# A minibinder interface on a stress-response A/B barrel protein

The target is a stress-response A/B barrel domain-containing protein from Actinomycetes: MIRNVVLGRIDPDATEEVRFGLDTGLLGLAGMRPAGLVGPMRIGFDAGLREGGWSFAITNDWVDAAAYQAYDVDPEHGEFRALVGRACLEVARVQFETPDLPPDDHDPALPTDPEPLGL

The starting design is a 68-residue minibinder: GVEKVKRKIHNYKLMLQIAQLQLDLAIKYGDPQSIIEYNEAEVEMNKKRIAELKAELEELEKEAAAAQ

Structure prediction before any mutation:
């Protein structure tokens, strides 16, 4: 599975029109359901827990690299990406391999005591 | 200040719109119940944060008006 992570730093001098484009782009991305998407598109604004952070993050998961690459060149995605990018001073991106997405169950069980040496 | 709180309200309103859209899509496409519940929780969280911020904004505006 591929996890795509995008961080944006919003331009504080962006016009109202450009900021509206950011809203449109983020909402548009969140509404996409491209082939090979695993789980929902995720978008969040910085919670303000540290100074100097990024403004928002976008994360999405893909069954494989080919699915991500098809999404990367999708014209609809490209339009929303451009709207988001126009609102930002800086954008950072990383795509990394992860194990397949776990089931909807809770986290793995906590470590247990070693099994006794029974015979 | 007032302008910072107004920006936060705007951002949480957008997050509410996103959560509602994703909830509607999750129901439409028959996503797992855990995904539906996750999006329902996001809707409620964003509604709560908006209400809290609107109350904060009212207090800040009252203080600003009293200072004039």
């Amino acid at each position: 599975m591929i996890r795509n992570v995008v961080l944006g730093r919003i331009d504080p001098d962006a016009t109202e029109e450009v900021r509206f484009g950011l809203d449109t782009g983020l909402l548009g991305l969140a509404g996409m359901r491209p082939a090979g998407l695993v789980g929902p598109m995720r978008i969040g604004f910085d919670a303000g827990l540290r100074e100097g952070g990024w403004s928002f993050a976008i994360t999405n998961d893909w069954v494989d690299a080919a699915a991500y690459q098809a999404y990367d060149v999708d014209p609809e995605h490209g339009e929303f990406r451009a709207l988001v990018g126009r609102a930002c001073l800086e954008v950072a991106r990383v795509q990394f391999e992860t194990p397949d997405l776990p089931p909807d169950d809770h986290d793995p069980a906590l470590p247990t005591d070693p099994e006794p040496l029974g015979l | 200040g007032v302008e910072k709180v107004k920006r936060k309200i705007h951002n949480y309103k957008l997050m509410l719109q996103i959560a509602q859209l994703q909830l509607d899509l999750a129901i439409k496409y028959g996503d797992p119940q855990s995904i539906i519940e996750y999006n329902e929780a996001e809707v409620e969280m964003n509604k709560k944060r908006i209400a809290e911020l609107k109350a904060e904004l009212e207090e800040l505006e009252k203080e600003a008006a009293a200072a004039q």

The site on the target combines a helical surface (D23, L26, L27, A30, G31), a strand (R42 to F45) and loop residues including R33, P40, M41 and D104. The binder's first helix supplies most of the contacts, while its loop meets target R33 and its second helix meets target R42.

All structures and binding outcomes here are computed predictions, not measurements. Each step makes replacements in the reference, the best design so far, and they are carried forward only if the variant improves on it.

## The first helix and its flanks

Step 1 combines N11→T and L14→F. Binder N11 rests against target F45, and binder L14 against target D23, L26 and F45. Provided both replacements are present, the binder's hold is predicted to loosen. The new side chains keep those contacts and F14 adds target L27, but binder H10 loses its hydrogen bond to target D23, and binder I18 loses target L26 and A30. The bulkier ring may displace its neighbours.

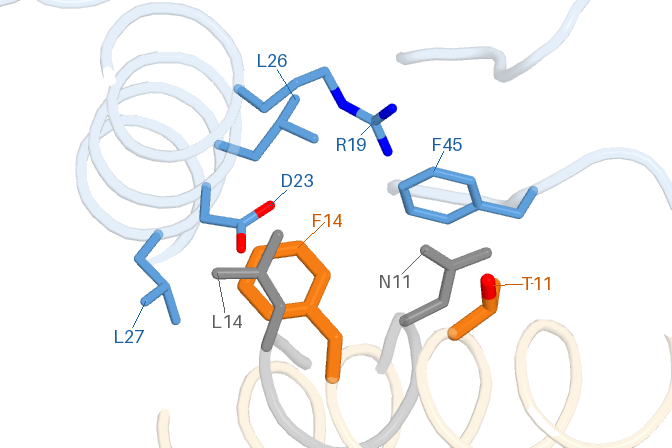
L14→F and N11→T, with old side chains in gray, new ones in orange, and target R19, D23, L26, L27 and F45 in blue. These views use one predicted model apiece and draw its polar contacts as dashes; some don't hold up in repeat predictions, and the text doesn't count them.

Step 2 makes Q22→L and A26→I. Binder Q22 hydrogen-bonds to the backbone of target A30 and M41, while binder A26 grazes target R33. Our model suggests that the pair greatly hinders recognition. L22 still touches target A30, I26 reaches target P40, and binder N39 and E42 gain polar contacts with target R42. Leucine's side chain cannot form hydrogen bonds, however, and their loss plausibly outweighs these gains.

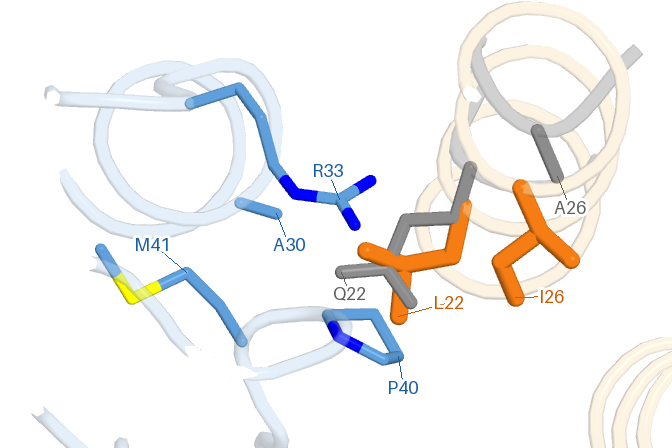
Q22→L and A26→I beside target A30, R33, P40 and M41.

Step 3 introduces S34→E and L60→V in the second helix. Binder S34 lies just within reach of target D104, and L60 has no stable contact. Once these are introduced, predicted binding is neither tighter nor weaker. E34 brings a like charge near target D104, which this edge of the site apparently tolerates.

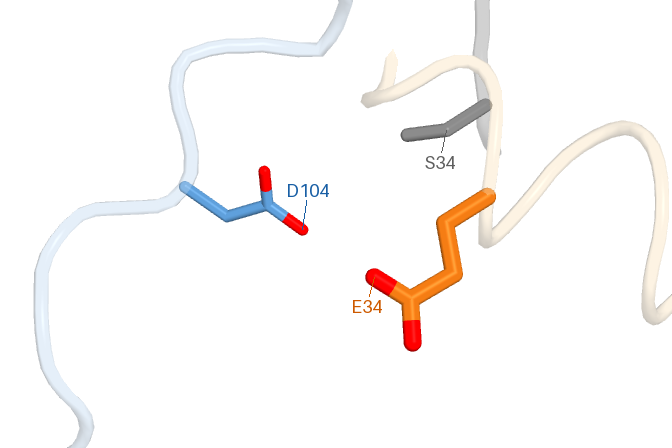
S34→E beside target D104.

Step 4 pairs A26→D with D31→Q. Binder A26 only brushes target R33, whereas D31, in the binder's loop, forms a salt bridge with it. With both in place, the hold is expected to loosen sharply. D26 takes over the salt bridge and Q31 disengages. The position of the acid may matter, or aspartate may simply suit the helix poorly.

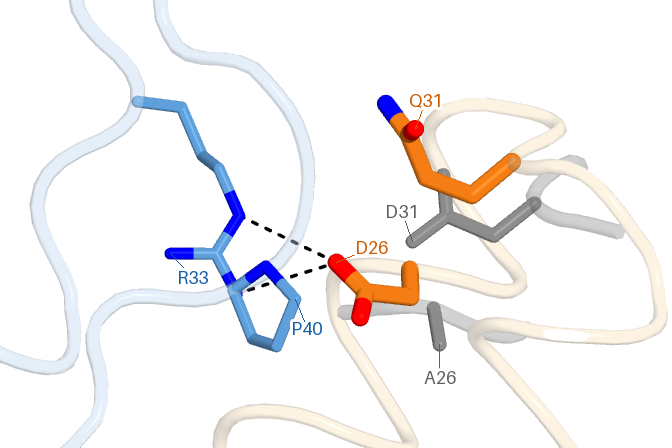
D31→Q and A26→D near target R33 and P40.

Step 5 makes L14→M and Y29→G. Binder L14 sits among target D23, L26 and F45, and binder Y29 lies against target R33. The model suggests that these replacements hinder recognition. M14 retains only target D23, and G29 scarcely reaches R33, although binder L25 now engages that arginine. Lost packing at either position could be responsible, as could glycine's tendency to destabilize helices.

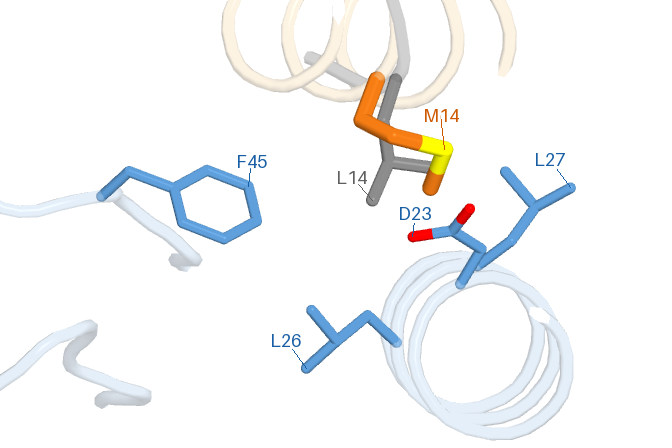
L14→M among target D23, L26, L27 and F45.

## Around target P40 and G31

Step 6 introduces N39→H and K62→A, at second-helix positions with no persistent target contact. Once they are introduced, the design is predicted to become a tighter binder, and it becomes the reference. H39 settles against target P40, while A62 makes no stable contact. An imidazole ring against proline is the likelier explanation, though neither replacement is tested alone.

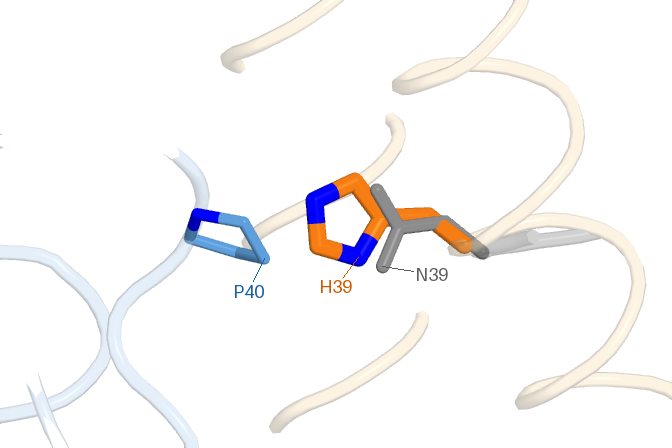
N39→H beside target P40.

Step 7 combines L25→Q and I27→L. Binder L25 covers target G31, and binder I27 has no regular partner. Provided both are present, the modelled hold stays about the same. Q25 keeps the G31 contact, hydrogen-bonds to that residue's backbone and reaches target R33, while binder L27 remains unengaged. The cost of stripping water from an amide may offset the new bond.

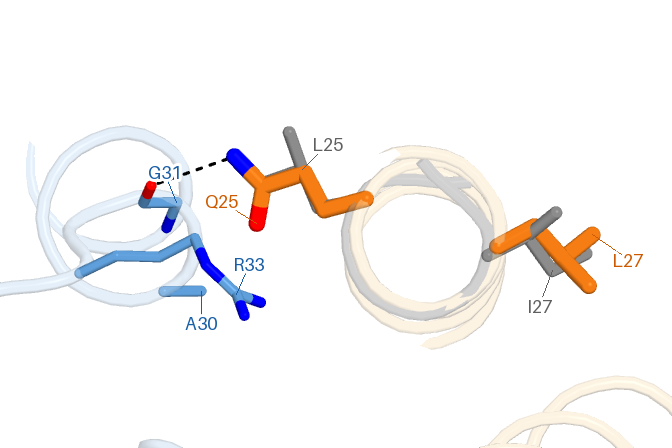
L25→Q and I27→L near target A30, G31 and R33.

## Along the target's helix and strand

Step 8 makes L14→Y and L25→V. Binder L14 meets target D23, L26 and F45, and binder L25 meets target G31. Our model suggests that recognition suffers severely. Y14 loses target L26, V25 trades target G31 for R33, and binder H10, M15 and I18 also lose contacts. A large ring at one position and a short, branched side chain at the other may unseat the helix.

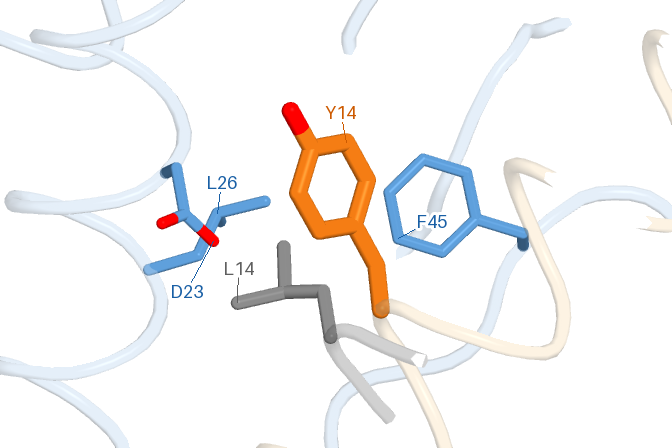
L14→Y among target D23, L26 and F45.

Step 9 pairs N11→A with L25→V, where the old side chains touch target F45 and G31, respectively. Once these are introduced, the design is predicted to become a much weaker binder. A11 still meets F45, and V25 again moves to target R33. Binder L14 shifts from target L26 to L27, and binder M15 loses target I43. Valine's recurrence casts suspicion on it without isolating its effect.

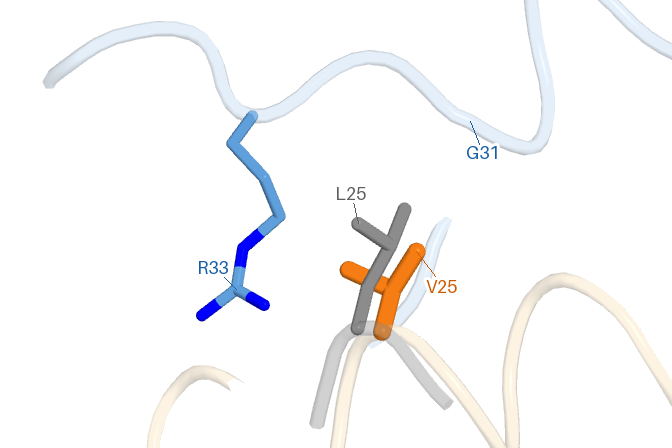
L25→V beside target G31 and R33.

Step 10 introduces N11→F and Q22→F. Binder N11 adjoins target F45, and binder Q22 bonds to the backbone of target A30 and M41. With both present, the hold is expected to loosen greatly. The model cannot place this variant reliably, so its contacts are unknown. Phenylalanine cannot reproduce the glutamine's hydrogen bonds, and either ring might crowd the interface.

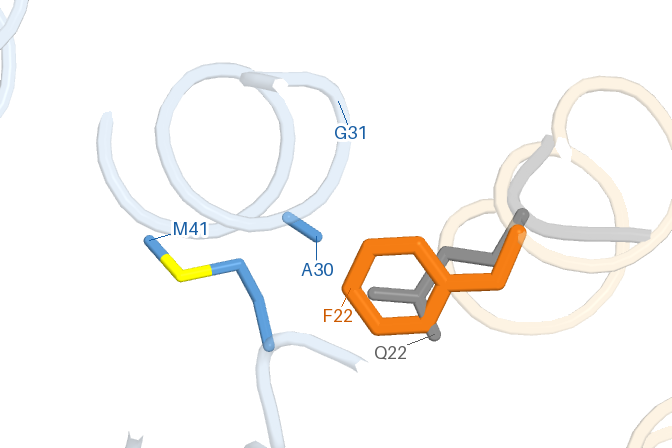
Q22→F near target A30, G31 and M41, with the variant laid onto the earlier design's pose.

Step 11 makes Q17→A and L21→Y. Binder Q17 skims target L27, while binder L21 lies across target L27 and G31. The model suggests that recognition is essentially unaffected. Both new residues keep their predecessors' contacts, although binder L14 loses target L26. Position 21 seems to have room for a ring.

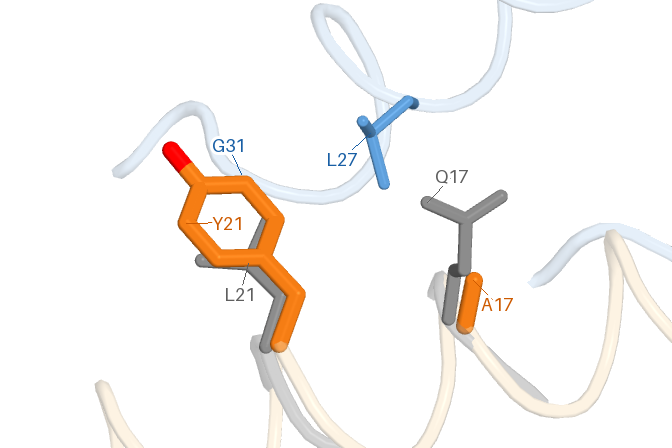
L21→Y and Q17→A beside target L27 and G31.

## The margins near target R33 and D23

Step 12 combines L25→I and P32→F. Binder L25 contacts target G31, and P32, in the binder's loop, lightly touches target D104. Once both are introduced, predicted binding becomes weaker. I25 contacts target G31 and R33, while F32 finds no stable partner. These contacts do not readily explain the result; β-branching in the helix or loss of the loop's rigid proline might.

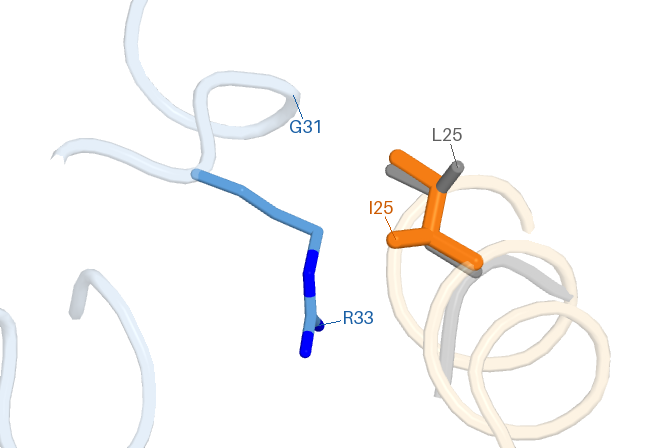
L25→I beside target G31 and R33.

Step 13 makes H10→I and E37→P. Binder H10 hydrogen-bonds to target D23, and binder E37 has no lasting target contact. Provided both replacements are present, the computed hold loosens. Neither new residue engages the target. The missing hydrogen bond is one plausible cause, and a proline disrupting the second helix is another.

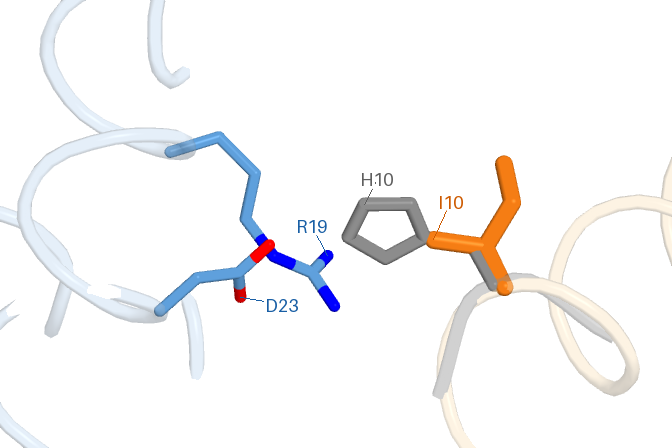
H10→I near target R19 and D23.

Step 14 pairs H10→D with A26→T. Binder H10 bonds to target D23, and binder A26 sits at the fringe of target R33. Our model suggests that the pair impairs recognition. D10 makes no stable contact, T26 remains marginal, and binder L14 loses target L26. As with isoleucine, the lost hydrogen bond may matter, and aspartate could additionally be repelled by target D23.

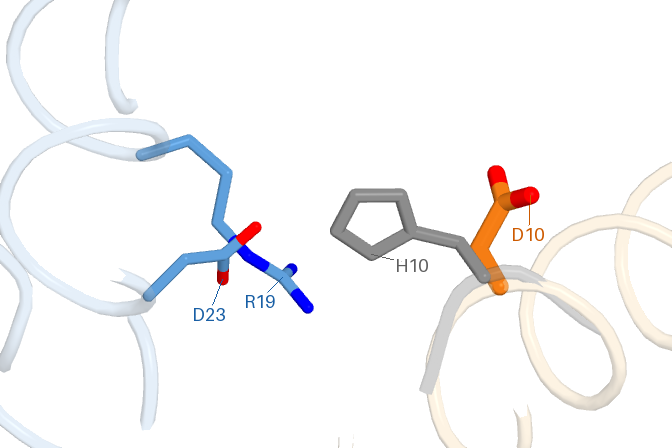
H10→D near target R19 and D23.

Step 15 introduces A26→H and H39→Q. Binder A26 grazes target R33, and binder H39 rests on target P40. With these introduced, the design is predicted to be a weaker binder. H26 makes only glancing contact with target R33 and P40, as does Q39 with P40. Binder L21 loses target L27, and binder L14 shifts to it from target L26. The result fits a useful role for H39, though enlarging position 26 may also cost something.

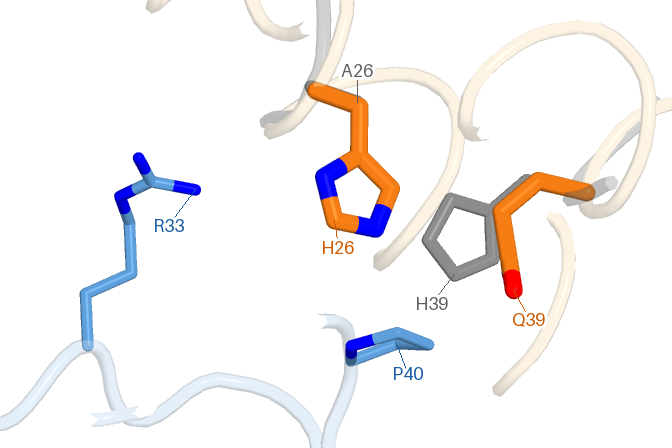
A26→H and H39→Q near target R33 and P40.

## The hydrophobic centre

Step 16 combines Q17→A and I18→M. In the reference, binder Q17 brushes target L27, and binder I18 contacts target L26, L27 and A30. Provided both replacements are present, the hold is predicted to tighten, and the variant becomes the reference. A17 stays peripheral, while M18 keeps the isoleucine's contacts and adds target I43, which binder M15 relinquishes. Flexible methionine may better span the target's helix and strand. Since Q17→A brings no net gain alongside L21→Y, I18→M is the likelier contributor, though it is not isolated.

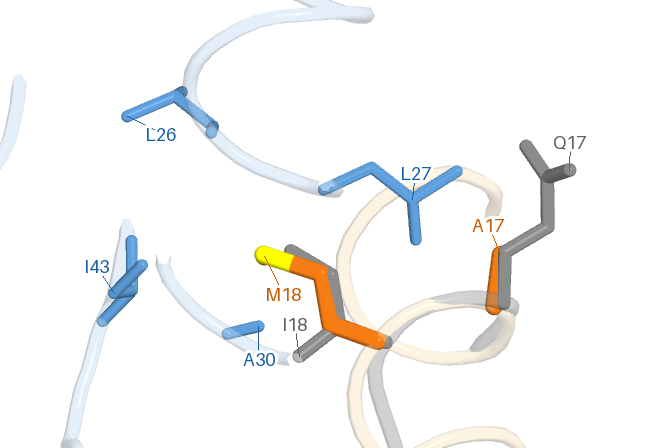
I18→M and Q17→A among target L26, L27, A30 and I43.

## What the target asks of a binder

The best design overall carries Q17→A, I18→M, N39→H and K62→A. It is predicted to bind far better than the starting design, and its interface is modelled with confidence.

Its sequence is: GVEKVKRKIHNYKLMLAMAQLQLDLAIKYGDPQSIIEYHEAEVEMNKKRIAELKAELEELEAEAAAAQ

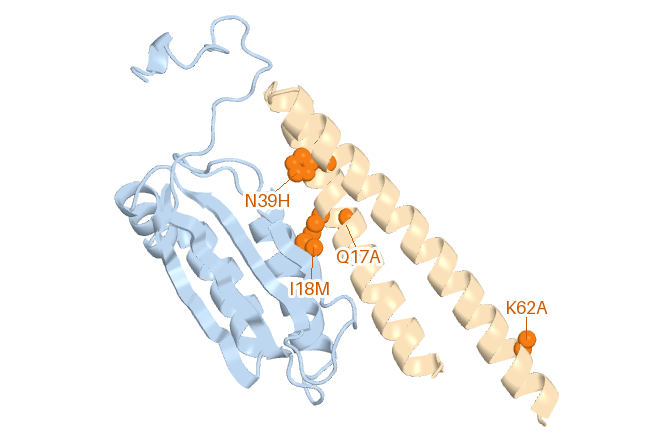
The final complex, with the target in pale blue, the binder in pale orange and side chains that differ from the start as orange spheres.

The predictions favor a nonaromatic, hydrophobic centre on the binder's first helix. Binder L14 lies against target L26 and F45, M15 against G44 and F45, and M18 across L26, L27, A30 and I43. Beside them, binder N11 meets target F45, position 21 accepts leucine or tyrosine, and position 25 accepts leucine or glutamine over target G31.

Polar contacts frame this centre. The favored designs keep binder H10 for target D23, binder Q22 for the backbone of target A30 and M41, and binder D31, alongside Y29, for target R33. On the second helix, binder H39 and Y38 lie against target P40, while Y38 and S34 hydrogen-bond to target R42 and D104, respectively.

The predictions disfavor variants that remove H10, Q22 or D31, replace N11 or L14, enlarge A26 or put a β-branched residue at position 25. They also disfavor those that risk disturbing the binder's backbone through Y29→G, P32→F or E37→P. Because the replacements come in pairs, each of these cautions is an inference about the individual position.